# Editing a minibinder against a Giardia PHF5-like protein

The target was the PHF5-like protein of Giardia intestinalis.

Target sequence: MNSLQVCRGYTGSFVGHVCSSCEGRCVSCEASERGAASCRVAQICRVCSQRPRRACVLCGLPGTTLAYYCERCVMLEKDRDGCPVRISE

Starting binder sequence: PEKAIRRVLKEMEREFEKVNNEEELVDFMLATLEILRKKGLPRSRETLRIVKRYYRRKWKERKRRRNQ

The predicted pose of the binder on its target:
Amino acid sequence: MNSLQVCRGYTGSFVGHVCSSCEGRCVSCEASERGAASCRVAQICRVCSQRPRRACVLCGLPGTTLAYYCERCVMLEKDRDGCPVRISE
Amino acid sequence: PEKAIRRVLKEMEREFEKVNNEEELVDFMLATLEILRKKGLPRSRETLRIVKRYYRRKWKERKRRRNQ
Repeated sequence: MNSLQVCRGYTGSFVGHVCSSCEGRCVSCEASERGAASCRVAQICRVCSQRPRRACVLCGLPGTTLAYYCERCVMLEKDRDGCPVRISE
Repeated sequence: PEKAIRRVLKEMEREFEKVNNEEELVDFMLATLEILRKKGLPRSRETLRIVKRYYRRKWKERKRRRNQ
């Protein structure tokens, strides 16, 4: 039962990505819906932006598409909680 | 377009007063986005930002009044 920690580092101008299996999932609540709305591009901290192959925010596999927060998480202001990258100890 | 959005938001303030917690606030704002879409104002990033800012400000003001 290992859950990844969330980075929470200061975000700047760097954007995150997700792998194909995580495409459409919100980087905060991880929910996906058929045709899930891509509300706000998720920004990540400088350290996480240096990970190779645009590593997926949620799982760390190589990224293929931009990472997003869903509408609900933006309304909850979860996009203001710092870098959403999941990191393993 | 911002003026049209704000007009609808002001009209819905009576329904906003029935909101009692943050989960209901989020549900209300999402429902408001759908009402705006039906009135011809698409669910753009700008529309979402205006709705969020408007009701988040009102929510904060109400919490201050009730705590004071």

Nothing here was measured: all structures and binding outcomes are computed predictions.

Mutant 1. The binder edits were D to L at position 27, R to T at 43 and V to I at 51. For binding, they were predicted to be strongly detrimental. Binder D27, in helix 2, and the loop residue R43 had formed salt bridges with target R72 and E71, respectively, while V51 only grazed target M75. The mutant had no reliable pose, plausibly because uncharged replacements could keep neither bridge.

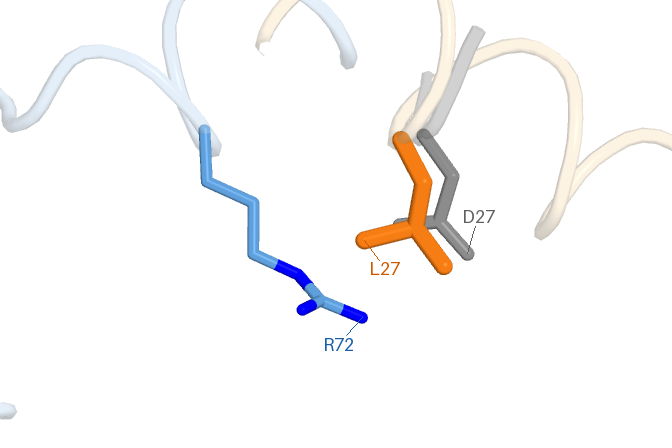
D to L at binder position 27 near target R72, with the old side chain gray, the new one orange and the target blue. Only one of the repeated predictions is pictured each time, with dashes for its possible hydrogen bonds; the text counts only contacts that most of the models share.

Mutant 2. The variant with E to F at position 22 and K to F at 52, modelled with the target, seemed a much weaker binder. Binder E22 had rested on target L76. K52, in helix 3, had lain against target V74 and M75, near the like charges of R40 and R80. Removing that repulsion might have helped, but the rigid rings may have fitted poorly; their placement remained uncertain.

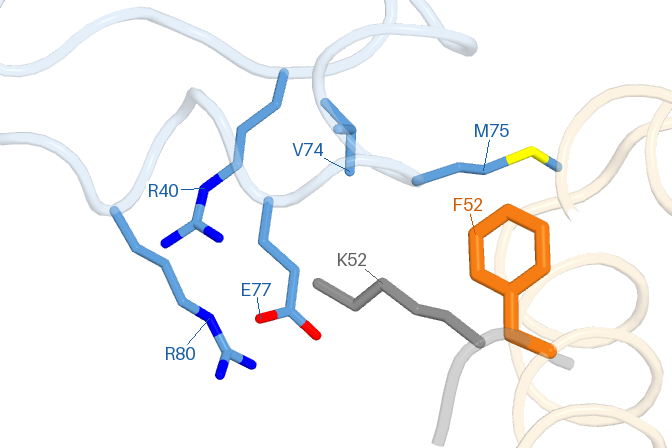
K to F at binder position 52, with target R40, V74, M75, E77 and R80.

Mutant 3. Changing E to N at position 22, R to K at 43 and R to T at 49 left the predicted hold looser than that of the parent sequence, the best design so far. No dependable pose emerged. T49 removed a positive charge near target R40, but the shorter K43 may have bridged to target E71 less well, and N22 altered the residue touching target L76.

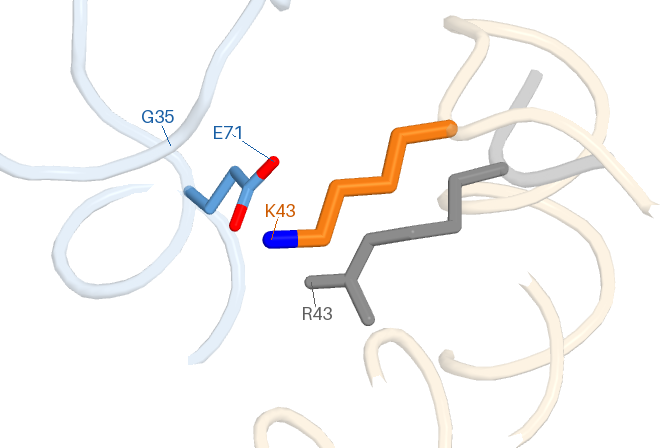
R to K at binder position 43, with target G35 and E71.

Mutant 4. With M to L at position 29, K to R at 52 and R to K at 56, the computed binding strength shrank sharply. Binder M29 and K52 had touched target M75, and R56 had hydrogen-bonded to its backbone. All three edits preserved chemical class, yet the binder could not be placed confidently, suggesting that shape and reach mattered around this methionine.

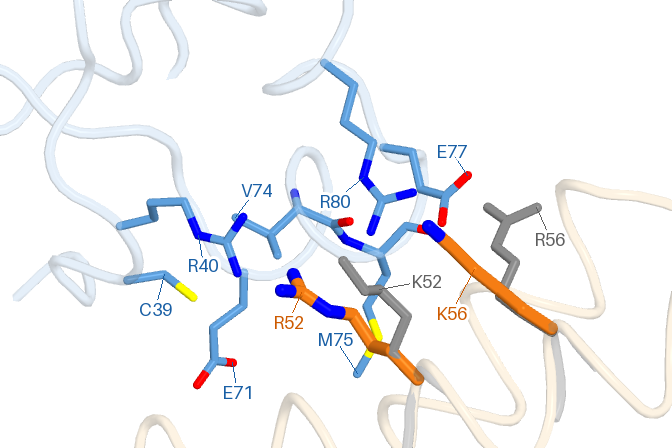
K to R at binder position 52 and R to K at 56, overlaid on the parent's pose, with target V74, M75 and E77.

Mutant 5. In the presence of L to F at position 30, K to E at 38 and L to F at 48, predicted binding appeared diminished. Binder L30 had packed against target E71 and R72, and L48 against C39, E71 and M75; K38 had no lasting contact. The rings may have crowded spaces suited to leucine, though the pose was too uncertain to tell.

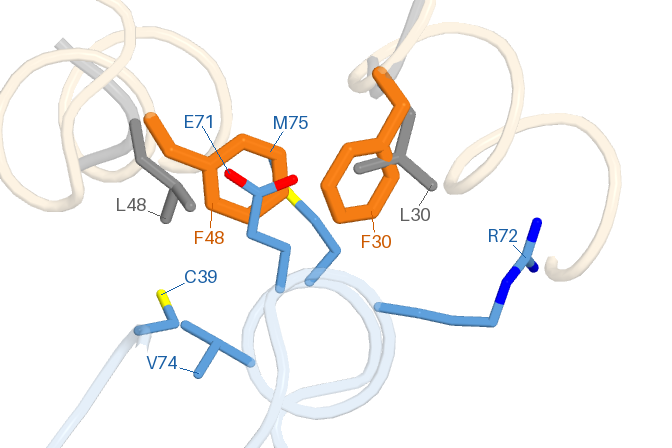
L to F at binder positions 30 and 48, overlaid on the parent's pose, with target C39, E71, R72 and M75.

Mutant 6. The pairing of M to L at position 29 with R to Q at 49 was predicted to be detrimental, and gave no trustworthy pose. As in mutant 3, removing the binder's charge near target R40 brought no net gain. Branched leucine may have followed the surface of target M75 less closely than flexible M29, but neither edit was tested alone.

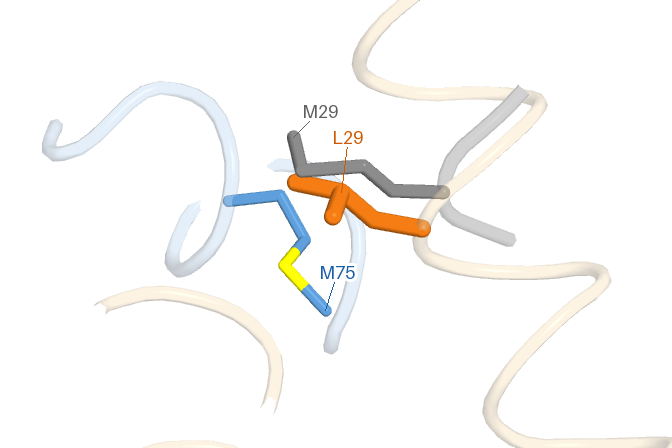
M to L at binder position 29, beside target M75.

Mutant 7. The variant carrying E to P at position 22 and L to E at 33 was modelled as a far weaker binder, with its placement unresolved. Both sites lay in helix 2, touching target L76 and M75, respectively. Proline lacks the backbone NH used in helical hydrogen bonds and may have distorted the helix, while glutamate brought charge to a nonpolar contact.

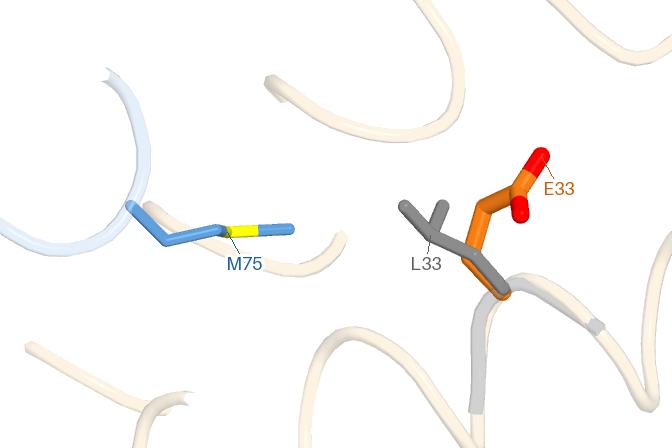
L to E at binder position 33, overlaid on the parent's pose, beside target M75.

Mutant 8. Changing M to E at position 29 and K to V at 52 greatly loosened the predicted hold. Both original binder residues had leaned on target M75. No new contacts could be assigned, but burying glutamate is costly, and short valine probably could not cover the surface that lysine's long carbon chain had reached.

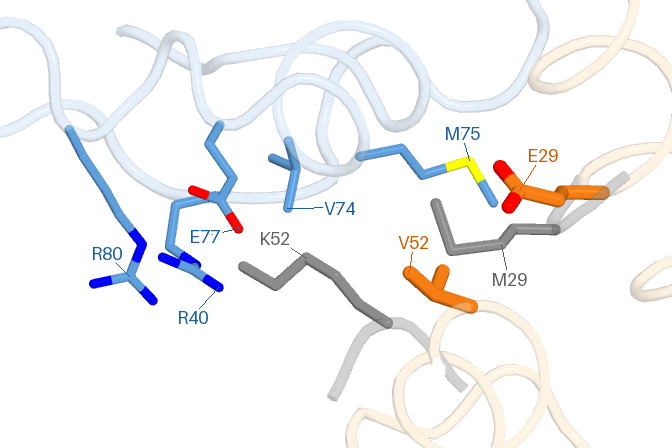
M to E at binder position 29 and K to V at 52, with target V74, M75 and E77.

Mutant 9. For the variant with D to N at position 27 and K to L at 52, predicted binding strength fell steeply, and no convincing pose was found. Asparagine kept roughly the shape of binder D27 but lacked the charge that had paired with target R72. Leucine at 52, although chemically suited to target V74 and M75, did not rescue the combination.

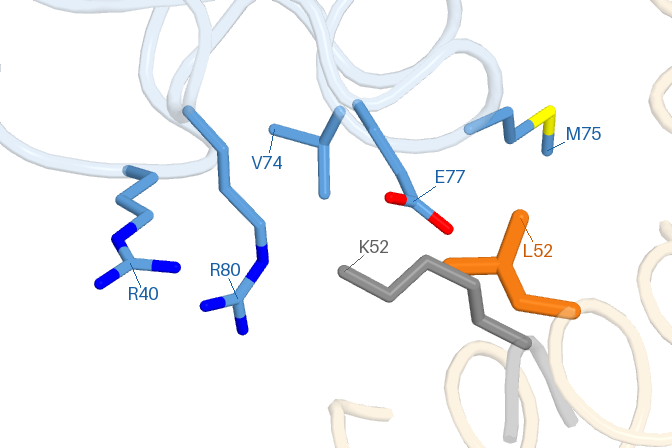
K to L at binder position 52, with target R40, V74, M75, E77 and R80.

Mutant 10. With M to K at position 29 and L to V at 48, computed binding appeared much diminished. Binder M29 and L48 had approached target M75 from helices 2 and 3. Lysine added charge there and valine shortened the reach, so both may have weakened the same nonpolar cluster. The mutant's own pose was unreliable.

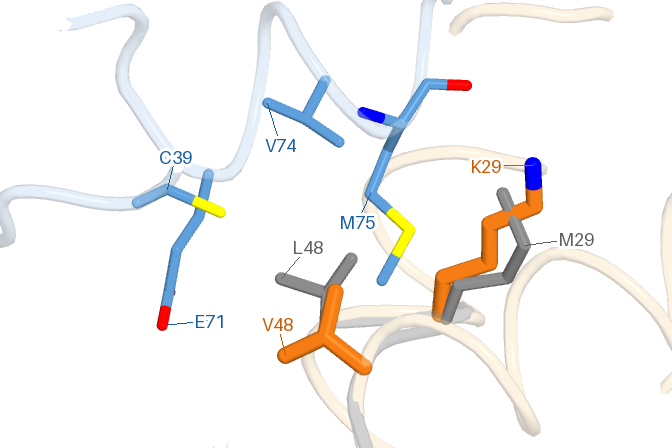
M to K at binder position 29 and L to V at 48, overlaid on the parent's pose, with target C39, E71, V74 and M75.

Mutant 11. The edits E to H at position 22, M to R at 29 and R to K at 45 were predicted to be highly detrimental, leaving the pose undefined. Binder E22 had touched target L76, and R45 had only brushed C39 and Y68. Position 29 had now carried E, K and R in failing combinations, consistent with target M75 disfavoring a neighbor of either charge.

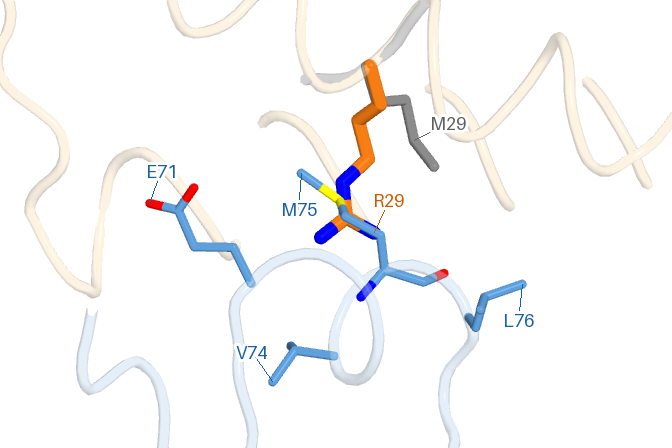
M to R at binder position 29, overlaid on the parent's pose, with target E71, V74, M75 and L76.

Mutant 12. The variant with V to A at position 51 and K to E at 52 seemed, in the model, a much weaker binder and lacked a credible pose. Binder V51 had little contact to lose. A negative charge at 52 might have attracted target R40 and R80, but target E77 also lay nearby, and lysine's packing on V74 and M75 may have been hard to replace.

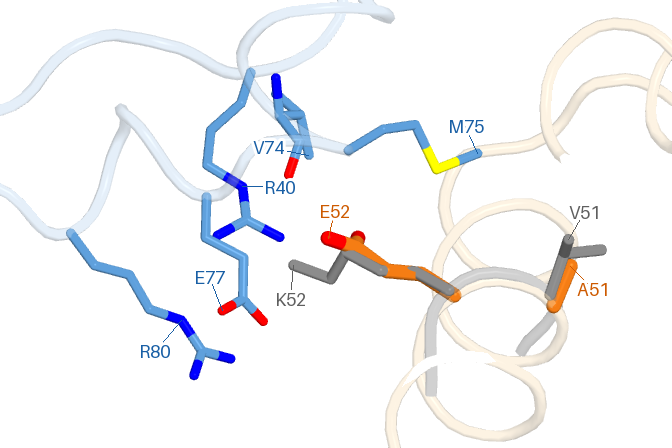
V to A at binder position 51 and K to E at 52, overlaid on the parent's pose, with target R40, M75, E77 and R80.

Mutant 13. Changing E to V at position 22 and L to Y at 30 left the predicted hold far looser than the parent's, with no settled pose. Valine offered target L76 a nonpolar partner but favors helices less than glutamate. Tyrosine, like phenylalanine in mutant 5, may have been too bulky where binder L30 had met target E71 and R72.

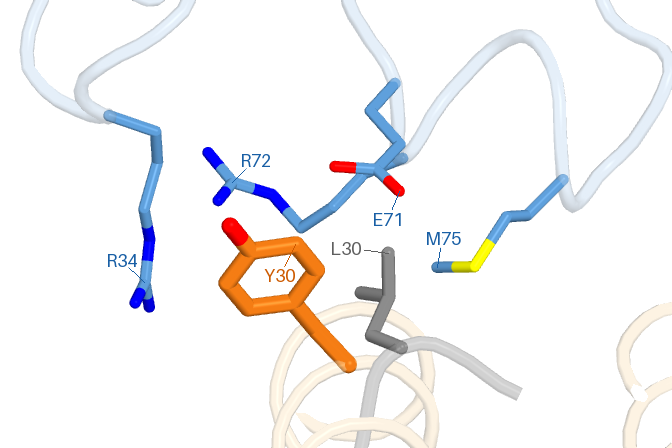
L to Y at binder position 30, with target R34, E71, R72 and M75.

Mutant 14. With L to E at position 30 and R to W at 56, computed binding strength shrank markedly. The new contacts were uncertain. Binder E30 would have sat near target R72 but also near the like-charged E71, and tryptophan was unlikely to reproduce the hydrogen bond from binder R56 to the backbone of target M75.

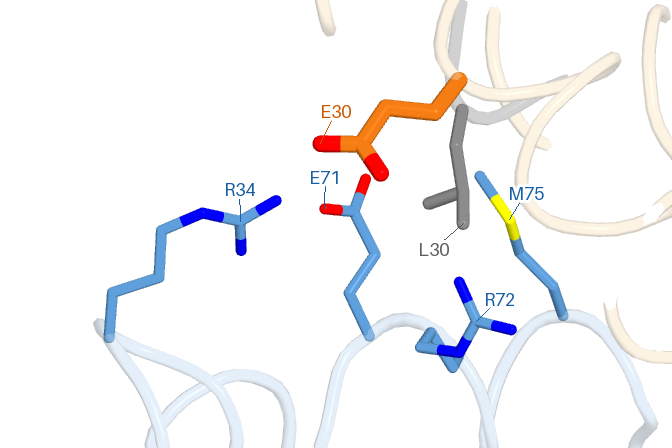
L to E at binder position 30, with target R34, E71, R72 and M75.

Mutant 15. In the presence of K to G at position 52 and R to E at 56, predicted binding appeared greatly diminished, and the binder had no clear placement. Glycine removed the side chain that had covered target V74 and M75, and may have destabilized helix 3. Glutamate could not donate R56's hydrogen bond and put negative charge near target E77.

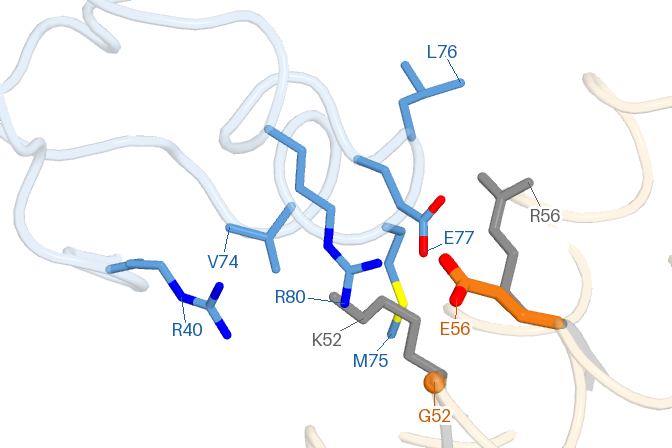
K to G at binder position 52 and R to E at 56, overlaid on the parent's pose, with target V74, M75 and E77.

Mutant 16. For binding, K to A at position 38 together with R to F at 45 was predicted to be strongly beneficial. Binder R45 had scarcely reached target C39 and Y68, whereas F45 packed against C39, R40 and V74. Binder K52 gained a salt bridge with target E77, and lost its packing on V74 and its proximity to R40. Position 38 made no steady contact before or after, so the ring filling an underused patch was the likelier cause, though it was not isolated. Both edits passed into the new parent sequence.

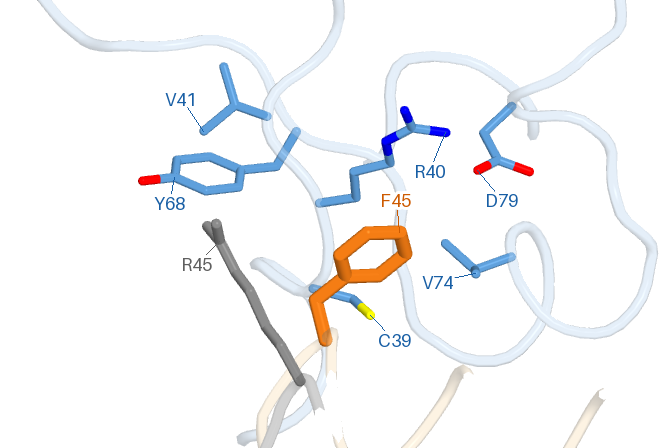
R to F at binder position 45, with target C39, R40, Y68 and V74.

Mutant 17. The variant with F to N at position 45 and K to H at 52 was modelled as a far weaker binder than this parent. N45 hydrogen-bonded to the backbone of target C39, and H52 to that of M75, but the ring's packing and the salt bridge to target E77 disappeared. Binder L30 also lost target E71 and L48 lost V74, while E22 gained L76. The new contacts apparently could not repay those losses, and the parent was kept.

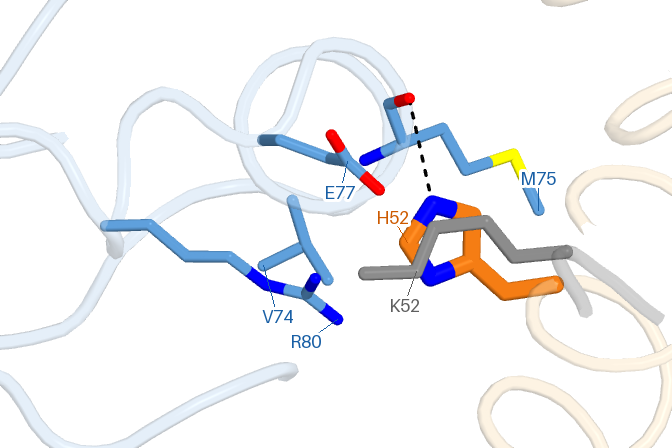
K to H at binder position 52, with target V74, M75, E77 and R80.

Mutant 18. Changing K to H at position 3, R to E at 37 and V to E at 51 left the predicted hold tighter. Positions 3 and 37, in helices 1 and 2, had no steady target contact, and E51 merely grazed target M75, as valine had. Binder L33 shifted from target M75 to E71. These contacts did not explain the gain, although lowering the binder's positive charge might have contributed. All three edits were carried forward.

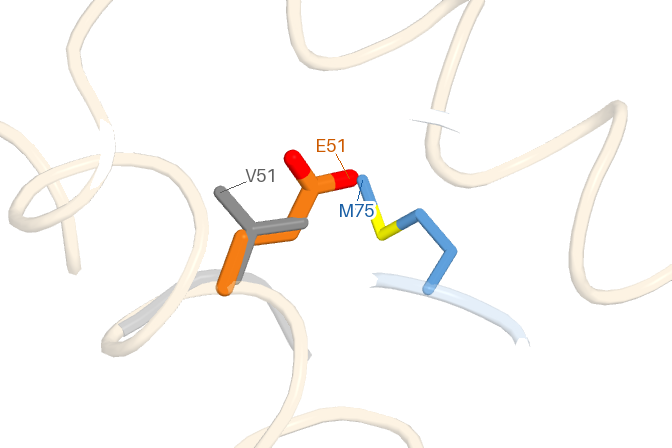
V to E at binder position 51, beside target M75.

Mutant 19. With A to I at position 4, E to V at 51 and R to V at 62, predicted binding strength shrank. Positions 4 and 62 stayed clear of the target, and 51 remained marginal. Binder L33 returned from target E71 to M75, E22 gained L76 and R56 formed a salt bridge with E77, but F45 lost C39. This mixed exchange gave no clear explanation, and the edits were dropped.

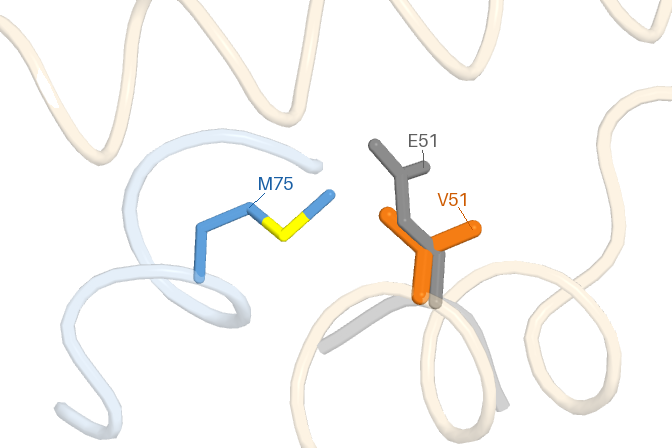
E to V at binder position 51, beside target M75.

The best design overall was mutant 18, which carried H3, E37, A38, F45 and E51. It had a confidently modelled interface and was predicted to bind far better than the starting design.

Final binder sequence: PEHAIRRVLKEMEREFEKVNNEEELVDFMLATLEILEAKGLPRSFETLRIEKRYYRRKWKERKRRRNQ

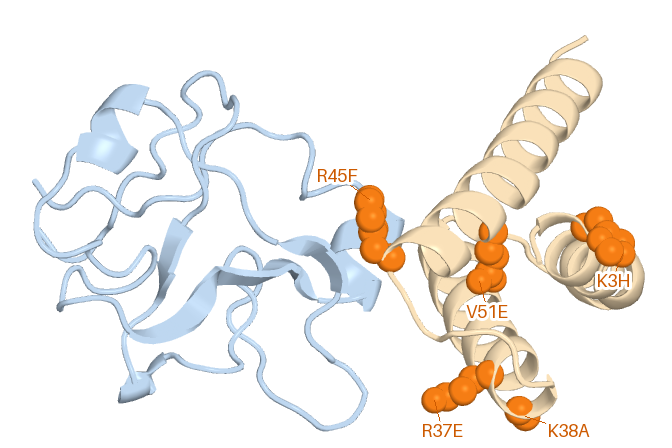
The final complex, with the target pale blue, the binder pale orange and the side chains that differ from the start as orange spheres.

For this target, the predictions favored nonpolar packing around its M75, supplied by binder V26, M29, L30 and L48, with L33 against target E71. They also favored an aromatic F45 over target C39, R40 and V74. Around this core, they favored an acidic D27 for target R72, a basic R43 for E71, and the long, basic K52 and R56, which hydrogen-bonded to the backbones of target V74 and M75, respectively, with K52 also bridging to E77.

The predictions disfavored combinations that put charge at binder positions 29, 30 or 33, rings at 30 or 48, or a small polar residue at 45, as well as those that replaced D27, R43, K52 or R56, even conservatively. Because every mutant combined edits, these preferences remained inferences about individual positions.